Designing a minibinder against a Mytilus C-type lectin domain-containing protein

The target was a C-type lectin domain-containing protein from Mytilus: MTLAVLFGIFFLLSDVSSECQLGWQHYEKTCYWFSTTTLSWHSAASSCRSHGAELASVLTAAENAYLRYFAAAFGHSYWIGGDDEVVEGSWTWAGTDAPIDYNDWGPGEPGGARNENCLAIYHPINYHWVDADCKYPSFRYICEKPYPESGPGHGIGK

The starting minibinder was: ESVEDQIKKLLAKKEKGMTKKEIEKFAKENKAFLFEGEDDTFLLGFKLKSKKDGRLYAVPAILKKKGDRYSPVKVNAMLIQ

Predicted structure:
Amino acid sequence: MTLAVLFGIFFLLSDVSSECQLGWQHYEKTCYWFSTTTLSWHSAASSCRSHGAELASVLTAAENAYLRYFAAAFGHSYWIGGDDEVVEGSWTWAGTDAPIDYNDWGPGEPGGARNENCLAIYHPINYHWVDADCKYPSFRYICEKPYPESGPGHGIGK
Amino acid sequence: ESVEDQIKKLLAKKEKGMTKKEIEKFAKENKAFLFEGEDDTFLLGFKLKSKKDGRLYAVPAILKKKGDRYSPVKVNAMLIQ
Repeated sequence: MTLAVLFGIFFLLSDVSSECQLGWQHYEKTCYWFSTTTLSWHSAASSCRSHGAELASVLTAAENAYLRYFAAAFGHSYWIGGDDEVVEGSWTWAGTDAPIDYNDWGPGEPGGARNENCLAIYHPINYHWVDADCKYPSFRYICEKPYPESGPGHGIGK
Repeated sequence: ESVEDQIKKLLAKKEKGMTKKEIEKFAKENKAFLFEGEDDTFLLGFKLKSKKDGRLYAVPAILKKKGDRYSPVKVNAMLIQ
């Protein structure tokens, strides 16, 4: 991906109106980054952390729709931050350990296979959620970090 | 012409705001992704080819309700190809 997307004649003015870092997409209180490479779930989590971020948590239908729109526009499957590795069937978000309440599981998902403990937005089922083998090396991934707000009293996003 | 300019042109005729029915028609006519949020918002997601560089962009537009009509409040572009 090139920086040319962000270098229109008004890029400096547009960049001033966008407070996420270059290459990250602002939605509500969150900055998202969509990888162009594939990794296993744990390697993806580590990659997000190396950027000061986490694998994305999806807490609302609106947030899910935003991520699904981009996943579909790119035409790829993406790891997000859910897992049930600690307790089978008990899905939590990796960044917060919060239980997953909102979900967008595809039909018959989660499938319940013993080694499918990680959560992905899955291209073949119209970008709904699946549980997949955390070691699967060939999904892209979505990182998130809080949208930077200026001044005291920063909003608590997630 | 940049993809942001293309979308600004499309939305310029809609700056008076659109009803929900008009948004649904607009999304269909432009083959845009459409999601109705719970907080009186719509997400319109476009996929457009830039005439400037020939590349494909995702262009999400957020519309917010003001009275009985929805108006654009945010439009961005992200290279996808």

All structures here were computed, and every effect came from comparing modelled interfaces rather than from measurement.

The first mutant changed the binder's phenylalanine 33 to aspartate and arginine 55 to alanine. Predicted binding was reduced. Phe33 had packed against the target's Ala65 and Tyr69, while Arg55 had no steady contact. The mutant could not be docked with confidence, perhaps because a carboxylate suits that nonpolar patch poorly.

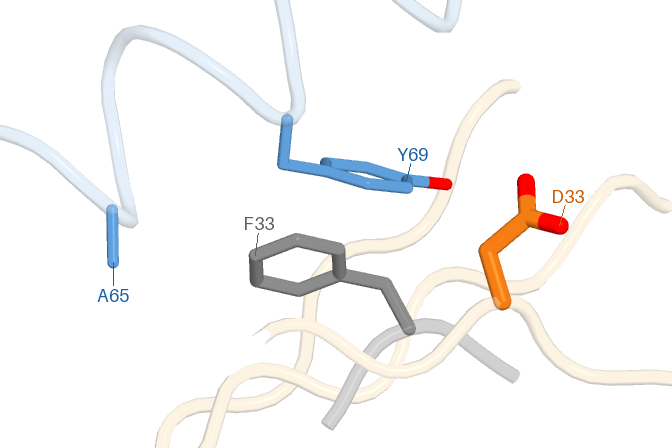
Phenylalanine 33 to aspartate beside target Ala65 and Tyr69, with the old side chain gray, the new one orange and target residues blue. Here and below, any dashes link polar atoms that lie close in one sampled model; some don't hold up in repeat predictions, and the text doesn't count them.

Back on the starting design, tyrosine 57 to glutamate came with leucine 79 to arginine. Predicted affinity decreased, and the pose became uncertain. Tyr57 had no lasting contact and Leu79 only grazed the target's Phe74, so the contacts explained little.

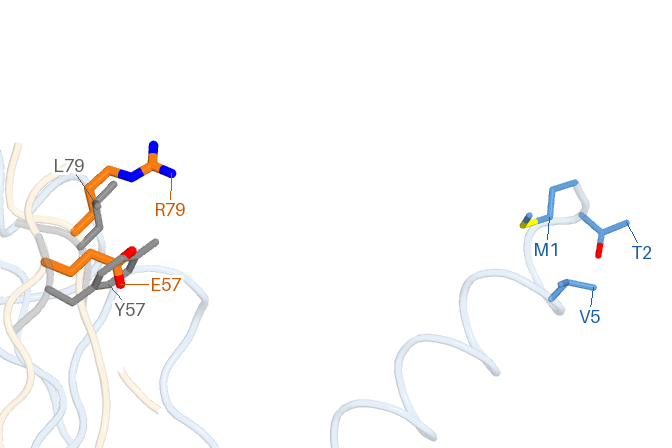
Leucine 79 to arginine and tyrosine 57 to glutamate, with target Met1, Thr2 and Val5.

Next came phenylalanine 33 to glutamate and glycine 45 to proline. The predicted effect was negative, with no reliable pose. A charge again replaced the ring that had covered the target's Ala65 and Tyr69. Proline may also have disrupted the strand where Gly45 had brushed that tyrosine.

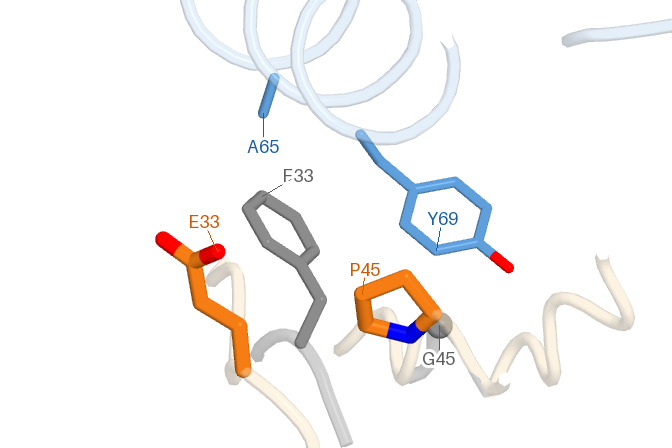
Phenylalanine 33 to glutamate and glycine 45 to proline, overlaid on the earlier pose with target Ala65 and Tyr69.

With alanine 58 to glutamate and asparagine 76 to serine, predicted affinity fell. Ala58 had nestled against the target's Tyr69 and Phe70, whereas Asn76 had hardly reached Gln25 and His26. No dependable pose emerged, possibly because glutamate needed more room than those rings allowed.

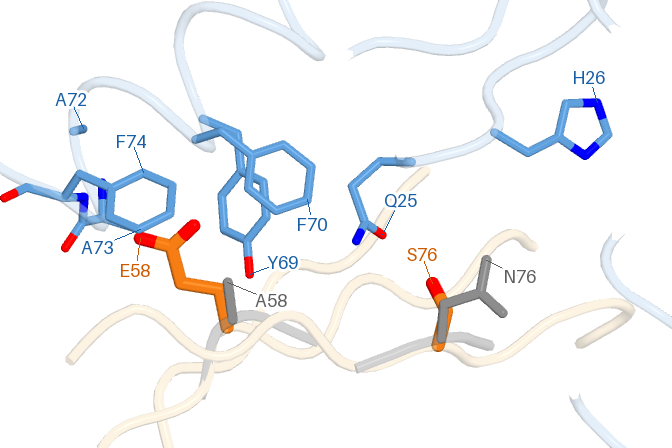
Alanine 58 to glutamate and asparagine 76 to serine, overlaid on the earlier pose near target Gln25, His26, Tyr69 and Phe70.

Alanine 58 to histidine was then paired with methionine 78 to leucine. Predicted binding was reduced, and the placement was again unreliable. Histidine might have crowded the target's Tyr69 and Phe70. Equally, branched leucine might have fitted poorly where flexible Met78 had lain against the target's Gln25, Phe34, Phe70 and Phe74.

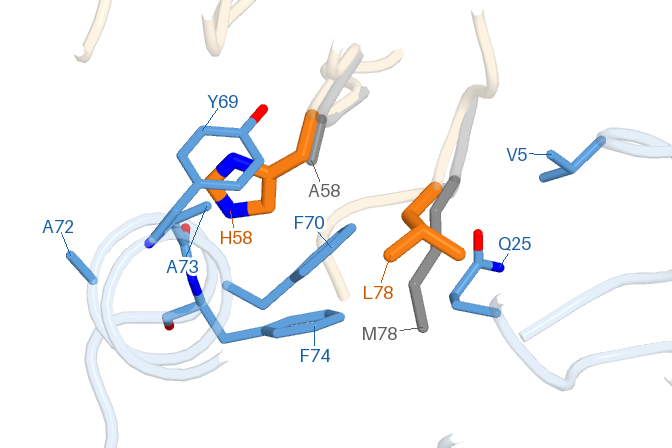
Alanine 58 to histidine and methionine 78 to leucine, overlaid on the earlier pose near target Gln25, Tyr69, Phe70 and Phe74.

Another mutant combined alanine 58 to leucine with leucine 79 to methionine. Predicted affinity decreased. Both substitutions stayed nonpolar, yet no trustworthy pose remained. Acidic, aromatic and aliphatic replacements for Ala58 had now fared alike, suggesting limited space beside the target's Tyr69 and Phe70, although none was tested alone.

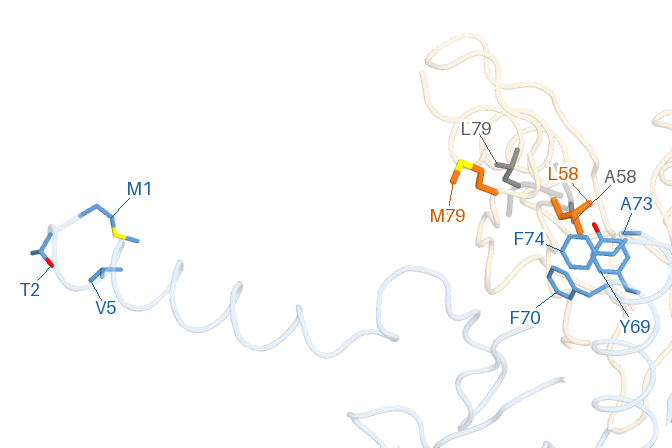
Alanine 58 to leucine and leucine 79 to methionine, near target Tyr69, Phe70, Ala73 and Phe74.

For phenylalanine 35 to tryptophan with asparagine 76 to tyrosine, the predicted effect was negative. Phe35 had rested on the target's helix at Ala61, Ala62 and Ala65, and Asn76 had been peripheral. Either larger ring could have hindered a close approach, but the pose was too uncertain to tell.

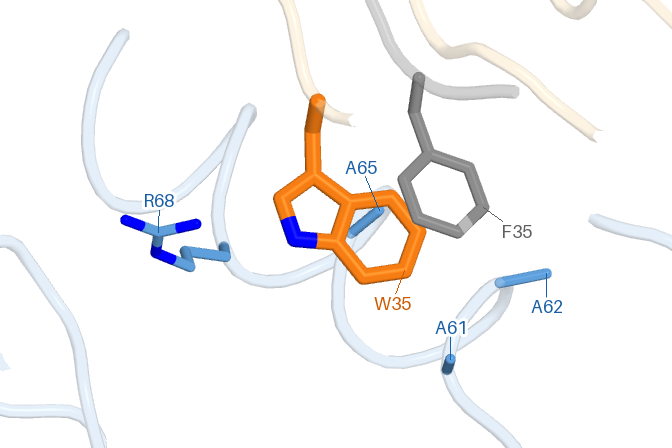
Phenylalanine 35 to tryptophan, with target Ala61, Ala62, Ala65 and Arg68.

Leucine 43 to tyrosine and alanine 77 to glycine followed. Predicted affinity fell, and the binder lacked a convincing placement. Leu43 had packed on the target's Ala65 and Tyr66, where tyrosine may have been too bulky. Ala77 had no regular contact, though glycine could have loosened its strand.

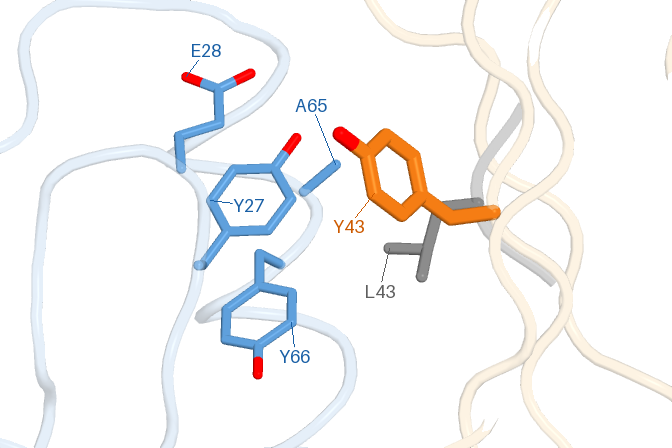
Leucine 43 to tyrosine, overlaid on the earlier pose with target Tyr27, Glu28, Ala65 and Tyr66.

Still on the starting design, valine 59 to tyrosine was combined with lysine 74 to glutamine. Predicted binding was reduced. The backbone of Val59 had hydrogen-bonded to the target's Tyr69, and Lys74 had both packed against and hydrogen-bonded to the target's His26. Without a credible new pose, the fate of those contacts was unknown.

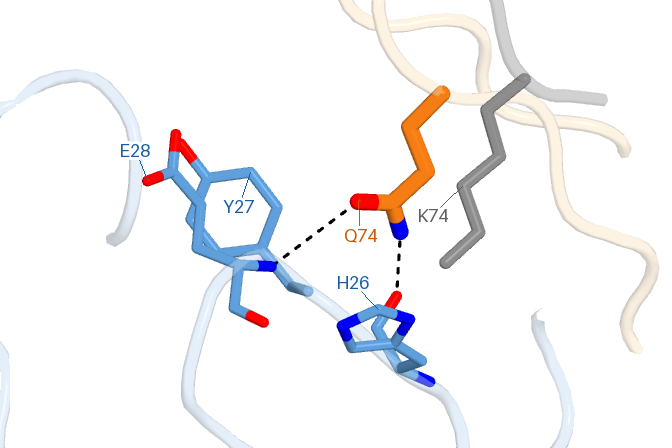
Lysine 74 to glutamine, with target His26, Tyr27 and Glu28.

The next mutant carried serine 2 to threonine and phenylalanine 33 to methionine. Predicted binding was improved, making this the best design so far. Position 2 stayed off the interface, while Met33 kept the packing on the target's Tyr69 but gave up Ala65. The pose shifted: the binder's Phe35 reached Tyr69, its Glu38 hydrogen-bonded to the backbone of Ala61, and its Lys64 formed a salt bridge with the target's Glu28. A flexible, nonpolar side chain may have allowed this resettling.

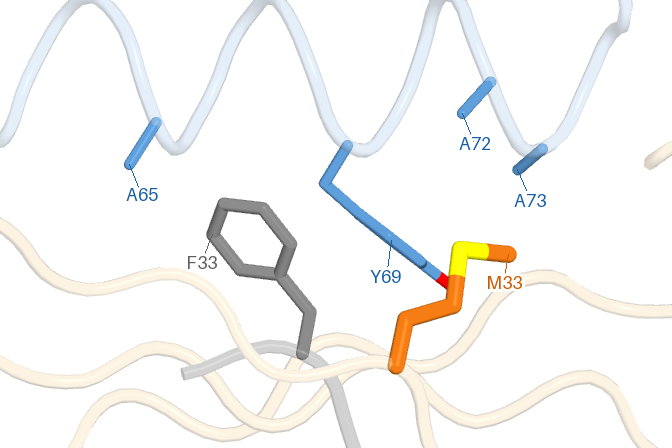
Phenylalanine 33 to methionine, with target Ala65, Tyr69, Ala72 and Ala73.

To that design were added glycine 37 to alanine and asparagine 76 to aspartate. Predicted affinity increased greatly, and both were carried forward. Where glycine had only skimmed the target's Ala61 and Ala62, the new methyl group packed against them. Asp76 traded a faint touch on the target's Gln25 for a hydrogen bond to Tyr66, whose hydroxyl is a natural partner for a carboxylate. The binder's Gln81 also met the target's Thr36. Either substitution, or both, could have driven the gain.

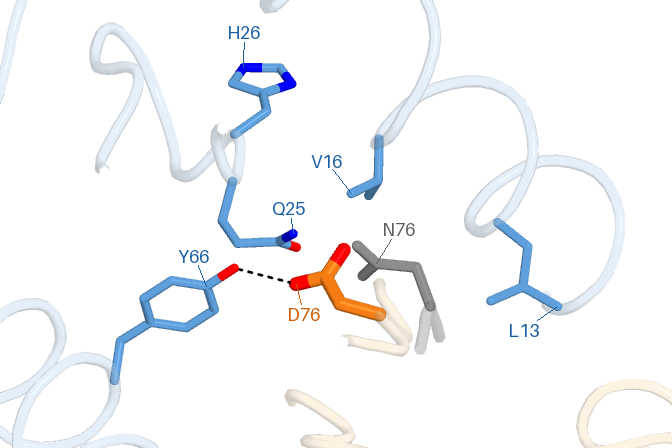
Asparagine 76 to aspartate, near target Gln25, His26 and Tyr66.

Then came leucine 10 to valine and phenylalanine 35 to isoleucine. Predicted affinity rose, and this became the best design so far. Position 10 lay outside the interface, and Ile35 packed on the target's Ala65, Arg68 and Tyr69, as phenylalanine now had. The binder lost its Glu38 hydrogen bond and Gln81 contact, so the contacts did not account for the gain. A compact side chain perhaps fitted the helix better.

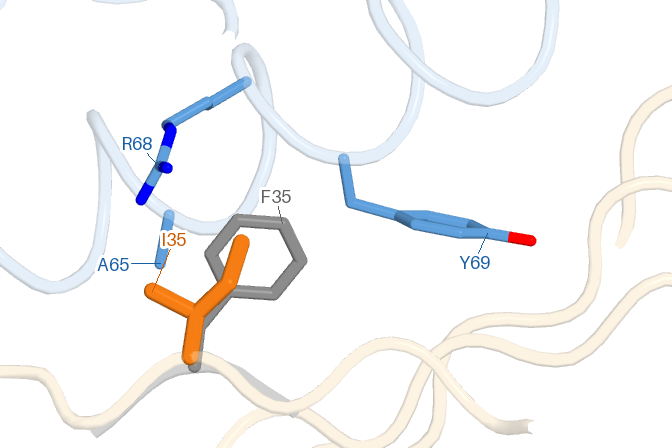
Phenylalanine 35 to isoleucine, with target Ala65, Arg68 and Tyr69.

On this new background, phenylalanine 46 to valine accompanied valine 75 to leucine. Predicted binding was sharply reduced. Position 46 kept its backbone hydrogen bond to the target's Tyr69, and position 75 made no steady contact before or after. The interface offered no explanation, though the lost ring may have supported the binder's own fold.

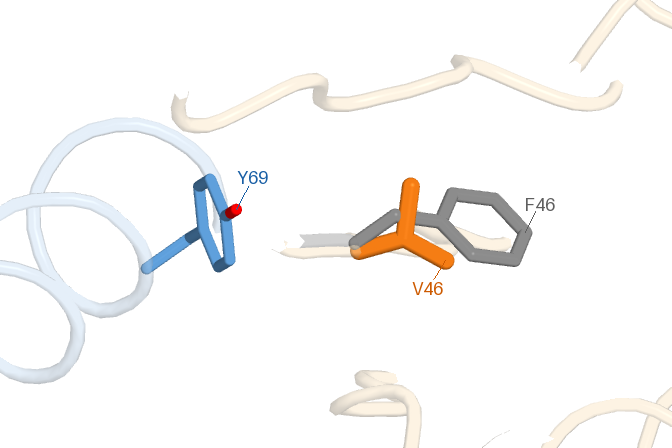
Phenylalanine 46 to valine beside target Tyr69, with the old binder overlaid on the new pose.

The best design so far next received threonine 41 to leucine and alanine 77 to proline. The predicted effect was strongly negative. Leu41 brushed the target's Tyr27 as well as the Ala62 that threonine had grazed, and Pro77 turned a slight contact with the target's Gln25 into a backbone hydrogen bond. Since proline lacks an amide hydrogen and restricts the backbone, it may have strained its strand.

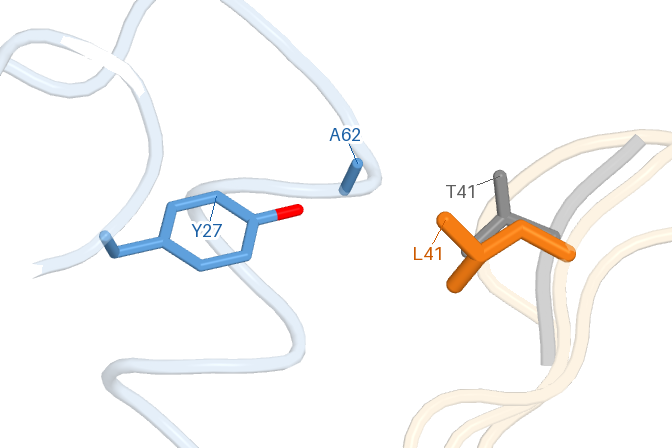
Threonine 41 to leucine, with target Tyr27 and Ala62.

With isoleucine 23 to valine and lysine 74 to valine on the same design, predicted affinity decreased. Position 23 remained off the interface, and Val74 lost lysine's by now marginal touch on the target's His26. The binder gained packing from Thr41 onto Ala62 and from Val75 onto Tyr27 and Tyr66. However, its Ala37 left Ala62 and its Asp76 lost the bond to Tyr66, which plausibly outweighed those gains.

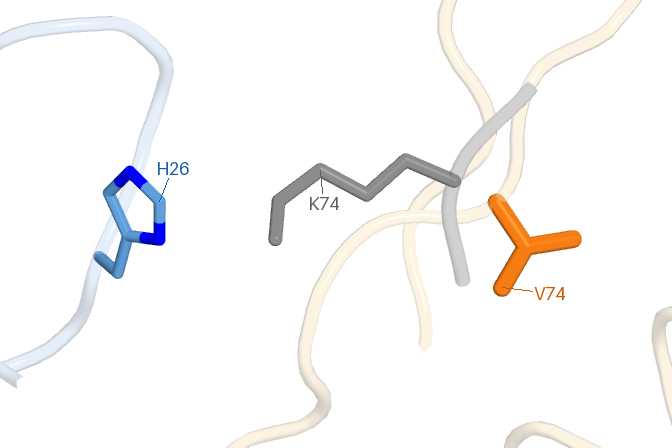
Lysine 74 to valine, with target His26.

Again from the best design so far, isoleucine 62 to phenylalanine was paired with alanine 77 to proline. Predicted affinity fell steeply. Phe62 kept isoleucine's packing on the target's Tyr27 and added Tyr66, while Pro77 again bonded through its backbone to the target's Gln25. The hydrogen bond from the binder's Asp76 to Tyr66 disappeared. The ring may have displaced it, but the proline shared with the earlier steep fall was also suspect.

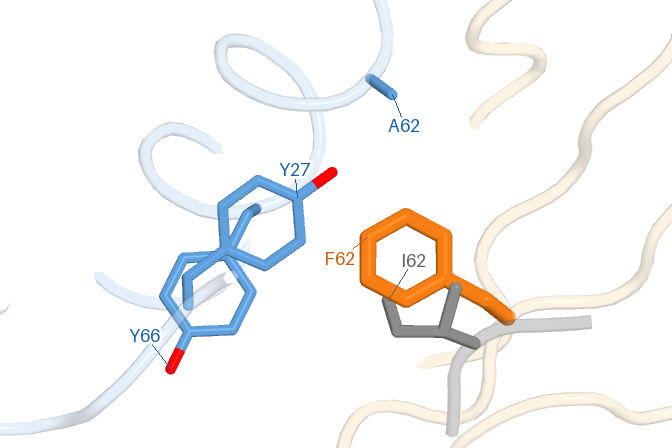
Isoleucine 62 to phenylalanine, with target Tyr27, Ala62 and Tyr66.

The best design overall therefore carried serine 2 to threonine, leucine 10 to valine, phenylalanine 33 to methionine, phenylalanine 35 to isoleucine, glycine 37 to alanine and asparagine 76 to aspartate. Its interface was modelled confidently, and its predicted binding was greatly improved over the start.

Its sequence was: ETVEDQIKKVLAKKEKGMTKKEIEKFAKENKAMLIEAEDDTFLLGFKLKSKKDGRLYAVPAILKKKGDRYSPVKVDAMLIQ

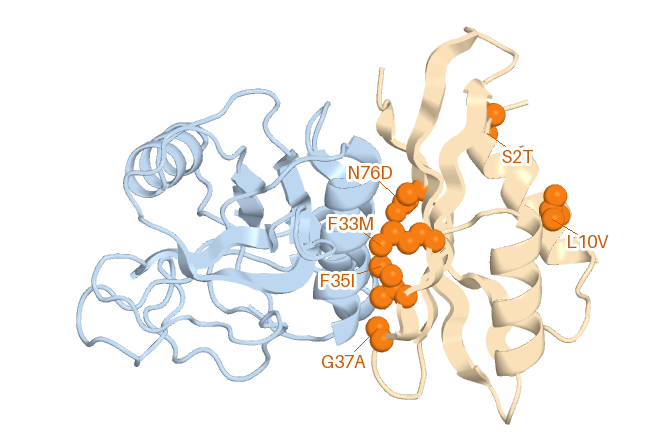
The final complex, with the target pale blue, the binder pale orange and side chains that differ from the start as orange spheres.

The predictions favored a binder that laid its strands across the target's helix from Ala61 to Phe74, centered on Tyr69. Modest nonpolar side chains suited this face: the binder's Met33, Ile35, Ala37 and Leu43, with Ala58 and Pro60 against Tyr69 and Phe70. The backbone at binder positions 46 and 59 hydrogen-bonded to Tyr69. Alongside, the binder's Ile62 covered Tyr27, its Met78 and Ile80 met the aromatic patch around Phe74, and its Asp76 supplied a hydrogen bond acceptor for Tyr66.

Because substitutions came in pairs, the cautions remained inferences. In the binder, the predictions disfavored acids at 33, anything larger than alanine at 58, bigger rings at 35, 43 or 62, proline at 77, and replacing Phe46 or Lys74. They favored close fit and an intact bond to the target's Tyr66 over simply adding contacts.